# Side-chain swaps in a minibinder against an anti-sigma factor antagonist

The starting design is an 80-residue minibinder that rests its third and fourth helices, and the loop between them, on a mostly helical face of a Nonomuraea anti-sigma factor antagonist. All structures and binding outcomes here are computed, and none is measured in an assay.

Target: MPLLSVHHQHHVGATVFTLAGEIDLAGAPGLHHFIAQVRRRPTDHLIFDMAEVTFMDSMGLRVLLDAFALAERHGAAVHLTALHGAPARLLAITGLDQRFRLHPSTGIALAAVAGPTTEAPHLRAPEEDGEGLEPGDLHHDGPGGSSGGPITV

Starting binder: DELLEKIMERMEELMESGASEEEIVEVIREEFPGVSKEEFLELLRSFVRYVIDDGWEYDEKSQRKFEVFVNVFMELIELN

Here is the predicted structure of the unmutated complex.
Amino acid sequence: MPLLSVHHQHHVGATVFTLAGEIDLAGAPGLHHFIAQVRRRPTDHLIFDMAEVTFMDSMGLRVLLDAFALAERHGAAVHLTALHGAPARLLAITGLDQRFRLHPSTGIALAAVAGPTTEAPHLRAPEEDGEGLEPGDLHHDGPGGSSGGPITV
Amino acid sequence: DELLEKIMERMEELMESGASEEEIVEVIREEFPGVSKEEFLELLRSFVRYVIDDGWEYDEKSQRKFEVFVNVFMELIELN
């Protein structure tokens, strides 16, 4: 198996990167280039599914931090899902766990990016593209996201 | 933060002189002997915030500086 594998899928307003393995000297430059290569809009949020990431060092941290800076410049956020183990410790030590949006799952992150749904009774457009893992479709698990009327707060 | 700026300046000077990360750790420990592990942790966090706020480019020089600074701060915190 490769030391780091990366898949991506585009959604409305976001791109999900599903990572498996180690984000370190060997994998970090490839991940950086891949993010730049597949990024569609500067305003898209970046979601990194970390469930299968077993290790991360300062080189991997730099890639995520550069992604954060890029997204924030355009009003978007970086979301990390299923964060655990060594990557979680490194993010906590550096304080970056307070800068990234942390979620238990990619489905929850996608719901957060979609924001309050529903405008009048129409559906959000689904988004899928490239090869990828099973994304959370626009089914979200947000607070009753569809509604019979406009949701305005 | 004045302390962070002094340490960063010193680490950069040492990098430019060709010092290894291990050498930089030793010099910082000697020149800043009153700094605790908890203070180095806060300095690392301040450094990361500084990089975010300053908007460092993803170029080879900035990557190397970031890597060295994080690695040195991590060693100063752990001292293992």
């Amino acid at each position: 198996m490769p030391l780091l594998s990366v898949h991506h899928q585009h959604h409305v307003g976001a791109t999900v990167f599903t990572l498996a393995g180690e984000i370190d000297l060997a994998g970090a430059p490839g991940l950086h280039h891949f993010i730049a290569q597949v990024r569609r809009r500067p305003t898209d949020h970046l979601i990194f599914d970390m469930a299968e990431v077993t290790f991360m060092d300062s080189m991997g941290l730099r890639v995520l931090l550069d992604a954060f800076a890029l997204a924030e410049r355009h009003g978007a956020a970086v979301h990390l899902t299923a964060l655990h183990g060594a990557p979680a410790r490194l993010l906590a030590i550096t304080g970056l766990d307070q800068r990234f949006r942390l979620h238990p799952s990619t489905g929850i992150a996608l719901a957060a990016v979609a924001g309050p749904t529903t405008e009048a009774p129409h559906l959000r457009a689904p988004e899928e593209d490239g090869e990828g893992l099973e994304p959370g479709d626009l089914h979200h698990d947000g607070p009753g996201g569809s509604s019979g009327g406009p949701i305005t707060v | 933060d004045e302390l962070l700026e002094k340490i960063m300046e010193r680490m950069e000077e040492l990098m430019e002189s060709g010092a290894s990360e291990e050498e930089i750790v030793e010099v910082i420990r000697e020149e800043f002997p009153g700094v605790s592990k908890e203070e180095f942790l806060e300095l690392l966090r301040s450094f990361v915030r500084y990089v975010i706020d300053d908007g460092w480019e993803y170029d080879e020089k900035s990557q190397r500086k970031f890597e060295v600074f994080v690695n040195v701060f991590m060693e100063l915190i752990e001292l293992n």

Binder V48, I52 and F66 gather around target L65, while binder L41, L44, R45 and M74 line the target's I93–T94 region. The binder's loop passes target R62. Each variant is compared with the parent, the best design so far.

## I52T+F66V

Problem: Is I52T+F66V expected to increase affinity?

Solution: No, a large decrease is expected, and the model cannot place the binder reliably. Both original side chains cover target L65, and the smaller replacements probably leave this greasy patch underfilled. The parent stays.

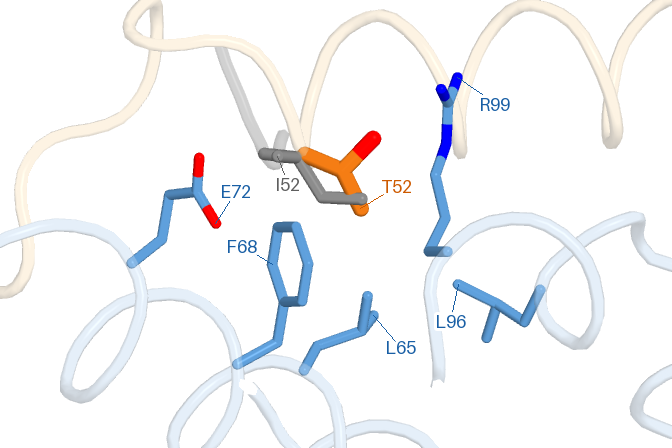
I52T near target L65, F68 and R99, with the old side chain gray, the new one orange and target residues blue. Throughout, dashed lines are the polar contacts of just the one model drawn; the text goes by what most predictions agree on, which may be fewer bonds.

## I52L+E57G

Problem: Does I52L+E57G push affinity up or down?

Solution: Up, by prediction, and this becomes the parent. Leucine meets the same target residues as isoleucine (L65, F68, R99), and glycine keeps the backbone hydrogen bond to target R62. The contacts don't explain the gain.

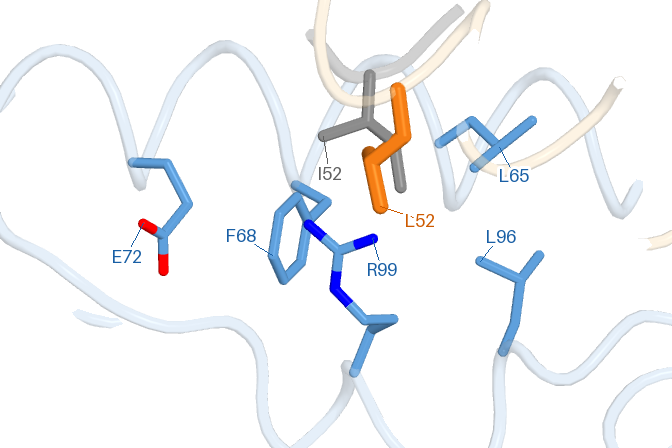
I52L beside target L65, F68 and R99.

## R45H+L52I+F66V+N71Q

Problem: If built, would R45H+L52I+F66V+N71Q beat the parent?

Solution: Probably not; it is predicted to fall far short, with no dependable pose. In the parent, R45 hydrogen-bonds to the backbone of target A92 and I93, which shorter histidine may not reach. Valine also shrinks binder position 66, so blame is uncertain.

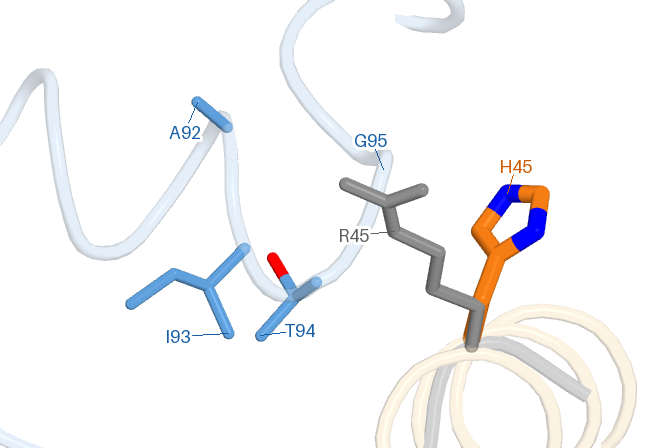
R45H overlaid on the parent's pose, by target A92–G95.

## D53E+F66W

Problem: Should D53E+F66W raise affinity?

Solution: Yes, an increase is expected, and both swaps carry forward. Tryptophan keeps phenylalanine's contacts with target L61, R62 and L65 and adds a backbone hydrogen bond at target S58, plausibly through its ring NH. Binder L52 gains target A69, while position 53 loses its salt bridge to target R99. Tryptophan is the likelier contributor, though it isn't tested alone.

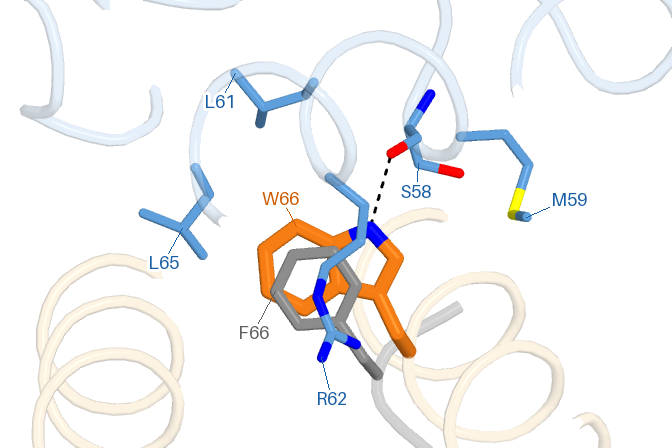
F66W among target S58, L61, R62 and L65.

## V48I+E67Y

Problem: Which way does V48I+E67Y move affinity?

Solution: Neither way, the prediction suggests, so the parent stays. Isoleucine adds target L65 to valine's T94 and L96, and tyrosine rests on target M59 as glutamate did. Binder L44 and L52 lose some packing, perhaps cancelling any benefit.

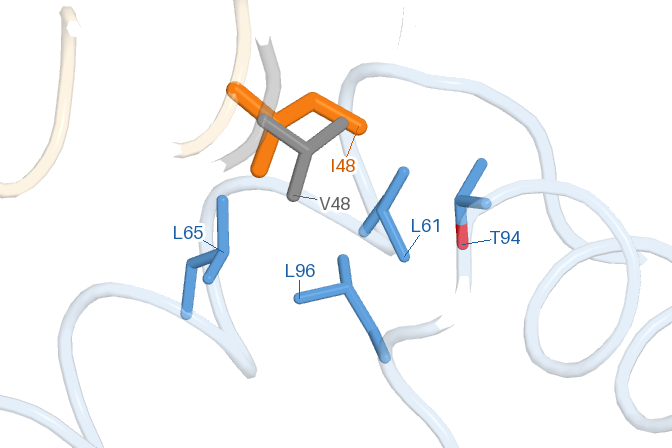
V48I near target L65, T94 and L96.

## R45M+L52H+Y58T+E67P

Problem: Would R45M+L52H+Y58T+E67P outbind the parent?

Solution: Probably not; predicted binding is far weaker and the pose uncertain. Methionine lacks arginine's hydrogen-bond donors, histidine brings polarity toward target L65 and F68, and threonine removes a ring from target H32. Proline may also disrupt the binder's fourth helix.

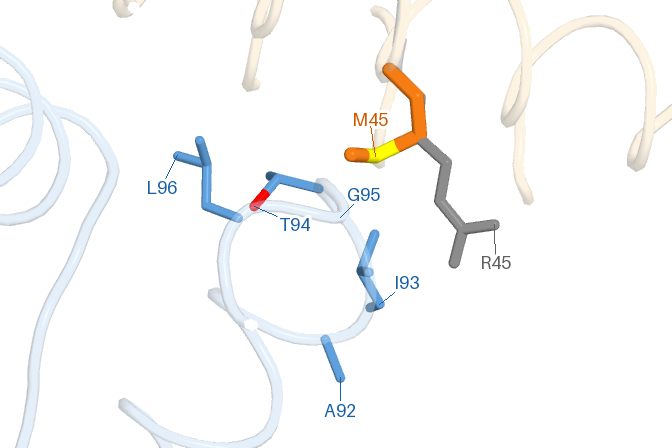
R45M overlaid on the parent's pose, near target A92–L96.

## V51G+Q63H

Problem: Is higher affinity expected from V51G+Q63H?

Solution: No, a large drop is expected. Histidine keeps glutamine's contact with target M59, and valine only grazed target R62 and L65. Those contacts explain little, but glycine may destabilize the binder's third helix.

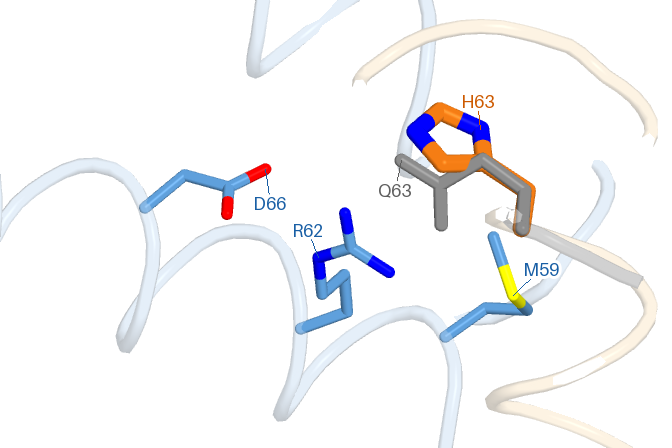
Q63H near target M59 and R62.

## L41A+R45Q+Y58N+W66F

Problem: What's your call on L41A+R45Q+Y58N+W66F: affinity up or down?

Solution: Down, in the model. Alanine loses target I93, glutamine hydrogen-bonds to target I93 but no longer A92, and phenylalanine gives up the bond to target S58. Asparagine trades tyrosine's packing for a hydrogen bond to target R62, apparently too little compensation.

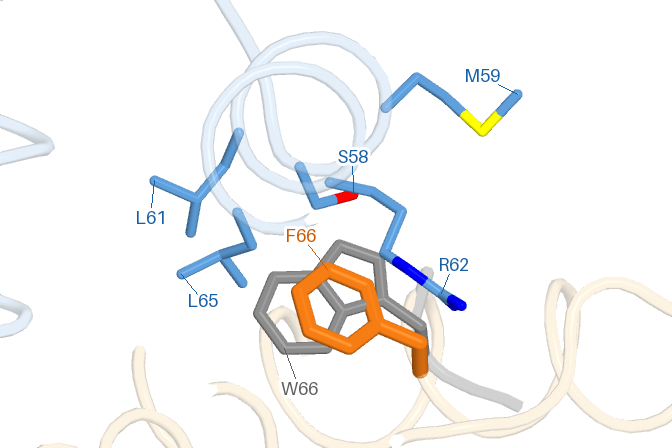
W66F beside target S58, L61, R62 and L65.

## L52M+V70A

Problem: Assuming L52M+V70A were made, would it beat the parent?

Solution: Probably not; it is predicted to fall short. Methionine keeps target L65 and F68 but exchanges A69 for L96 and R99. Alanine hardly reaches target S58, where valine sat snugly, and that gap may be the cost.

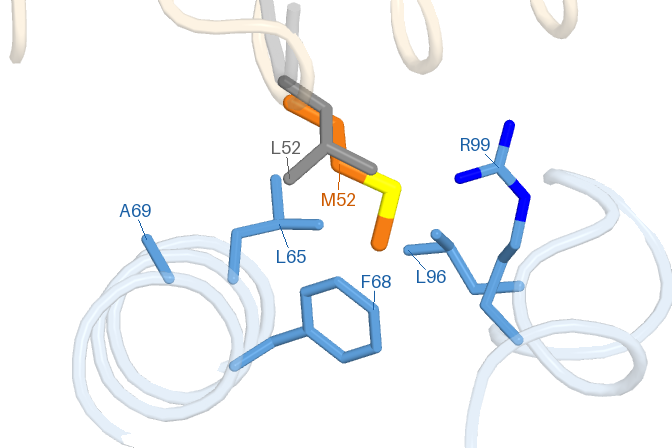
L52M among target L65, F68, A69, L96 and R99.

## L52T+Y58R+E67A+N71E

Problem: Is L52T+Y58R+E67A+N71E expected to strengthen binding?

Solution: No, a steep decline is expected. Arginine hydrogen-bonds to target H32 and pairs with D66, but sits near the like charge of target R62. Threonine and alanine only brush the target surfaces their predecessors covered, around L65 and M59. Lost packing probably outweighs the new polar contacts.

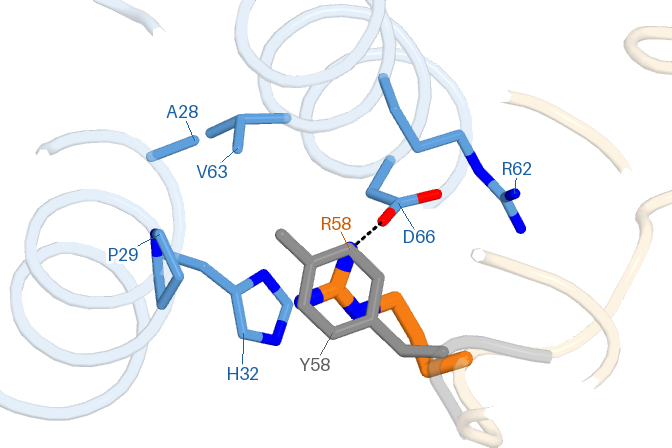
Y58R near target H32, R62 and D66.

## L52Y+W66R

Problem: Up or down for affinity with L52Y+W66R?

Solution: Sharply down, by prediction, with no reliable placement. Tyrosine may be too bulky for leucine's spot by target F68, while arginine would bring positive charge to target L61, L65 and the already positive R62.

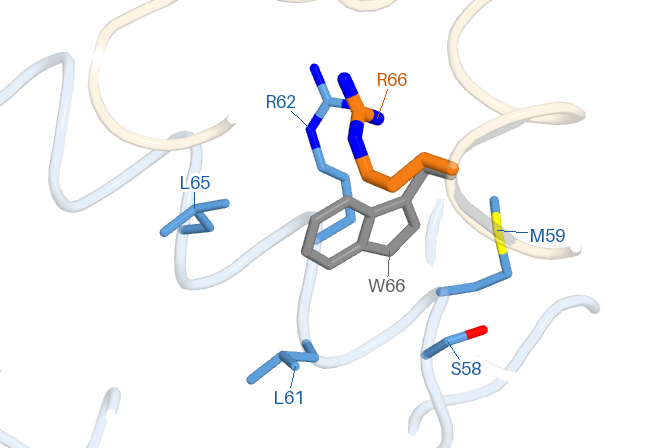
W66R overlaid on the parent's pose, by target L61, R62 and L65.

## L52I+V70G

Problem: Would L52I+V70G bind better than the parent?

Solution: Probably not; it is modelled as far weaker, without a settled pose. The starting design docks with isoleucine at 52, so suspicion falls more on glycine, which removes packing against target S58 and may loosen the binder's fourth helix.

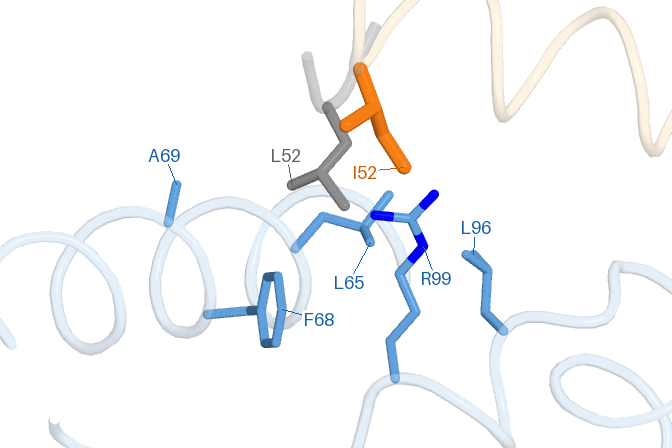
L52I near target L65, F68 and A69.

## L44K+L52V

Problem: Should we expect an affinity gain from L44K+L52V?

Solution: No, a large loss is expected, and the docking is uncertain. Lysine puts a charge where leucine lay against target T94, and valine may be too short to cover target L65 and F68.

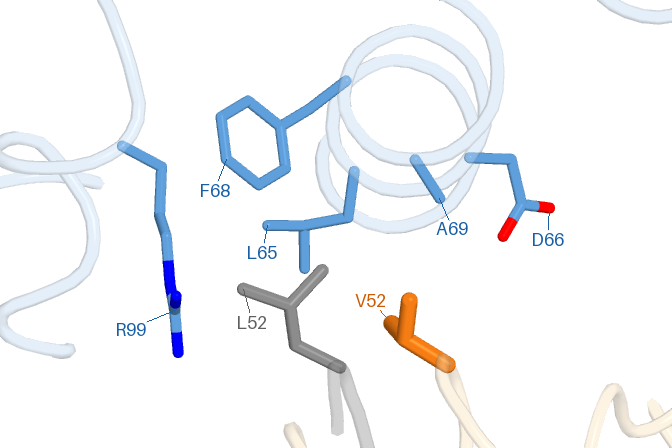
L52V near target L65, F68 and A69.

## Y58K+W66F

Problem: Does Y58K+W66F raise or lower affinity?

Solution: It lowers predicted affinity. Lysine gives up tyrosine's packing on target H32 and D66 and only skims R62. Phenylalanine loses target L61 and the S58 hydrogen bond. Both W66F variants fall behind, which suggests tryptophan matters, though both also alter binder Y58.

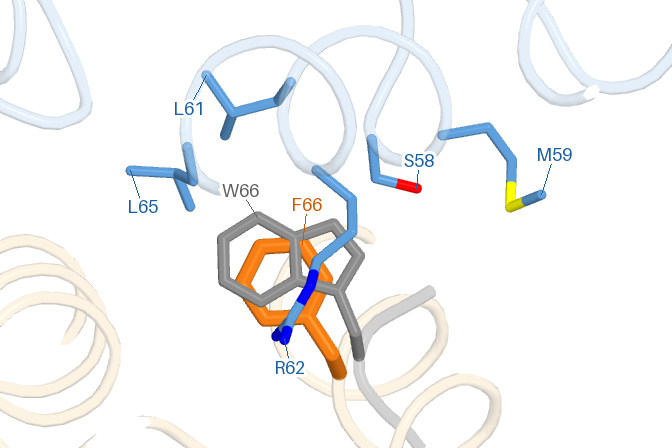
W66F near target S58, L61, R62 and L65.

## L41Y+L52A+Y58Q+E67V

Problem: If made, would L41Y+L52A+Y58Q+E67V outdo the parent?

Solution: Probably not; it is predicted to trail badly. Tyrosine and valine preserve contacts with target I93 and M59, and glutamine replaces ring packing with a hydrogen bond to target D66. Alanine scarcely reaches target L65 and F68, making it the leading suspect.

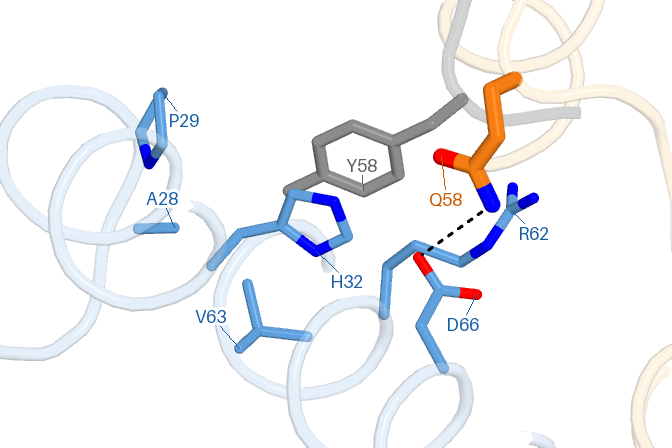
Y58Q near target H32, R62 and D66.

## L44Q+V48N

Problem: Is L44Q+V48N expected to improve affinity?

Solution: No, a large decrease is expected, and no convincing pose emerges. The original side chains cover target T94 and L96. Burying polar amides there probably sheds water without supplying enough hydrogen bonds in return.

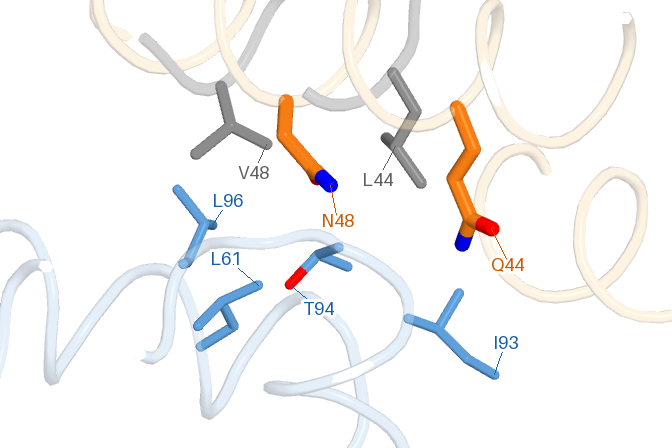
V48N and L44Q near target I93, T94 and L96.

## D1S+R49S+Y58Q+E78D

Problem: Where would you expect D1S+R49S+Y58Q+E78D to take affinity?

Solution: Up, according to the model, and all four swaps are kept. Binder positions 1 and 78 make no lasting target contact, and glutamine only grazes target R62 and D66, which tyrosine covered. Serine at 49 removes a positive charge near target R99, possibly helping binder E53 form its salt bridge there. Binder W56 also settles against target R62. No single swap can claim the gain.

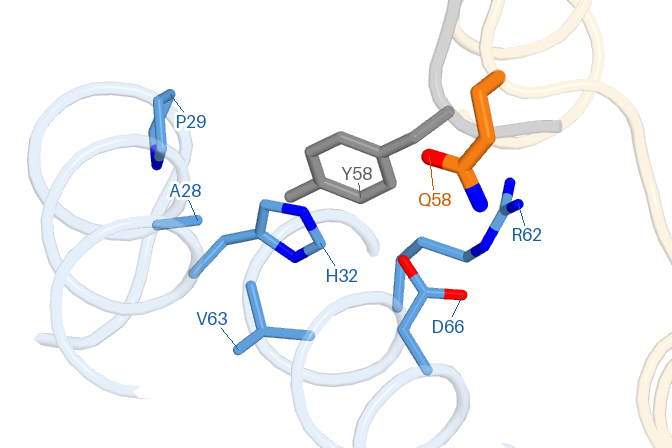
Y58Q beside target H32, R62 and D66.

## V51K+E53R

Problem: Would a V51K+E53R binder beat the parent?

Solution: Probably not; it is predicted to be far weaker, with no trustworthy pose. Arginine replaces the salt bridge to target R99 with likely repulsion, and lysine adds charge near hydrophobic target L65. The parent stays.

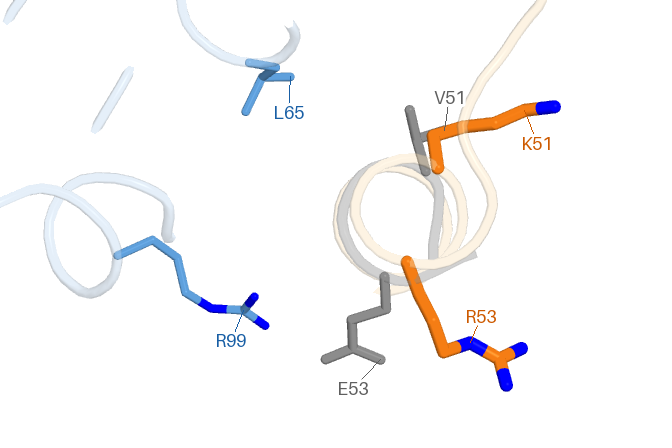
E53R and V51K near target L65 and R99.

## What this target wants

The best design carries D1S+R49S+I52L+D53E+E57G+Y58Q+F66W+E78D. Its interface is modelled with confidence, and its predicted binding is far better than the starting design's.

Final binder: SELLEKIMERMEELMESGASEEEIVEVIREEFPGVSKEEFLELLRSFVSYVLEDGWGQDEKSQRKWEVFVNVFMELIDLN

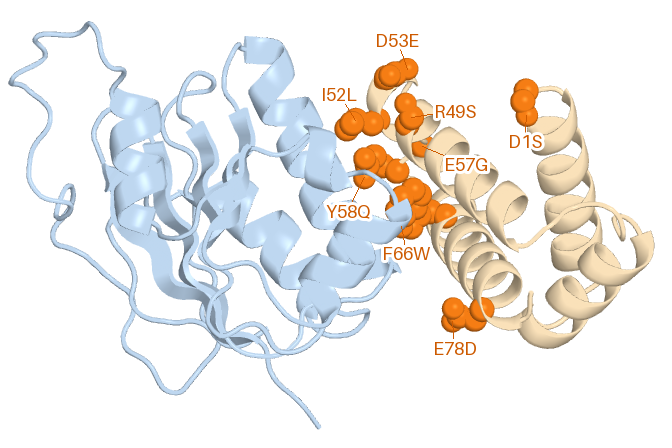
The final complex, with the target pale blue, the binder pale orange and changed side chains as orange spheres.

Since every variant combines swaps, preferences at single positions are inferences. The predictions favor a hydrophobic center: binder L52 against target L65 and F68, and W66 across target L61, R62 and L65, with a hydrogen bond to the target's S58 backbone. Around it, they favor nonpolar side chains at binder 41, 44, 48 and 70, with valine or isoleucine serving at 48.

At the rim, the favored design has binder R45 bonding to the backbone of target A92 and I93, acidic E53 facing target R99, and the loop backbone at binder 56 and 57 bonding to target R62. Binder 58 can do without its ring, and 67 appears to accept glutamate or tyrosine.

The predictions disfavor small or polar side chains in the center, glycine or proline within the binding helices, and added positive charge near target R62 or R99.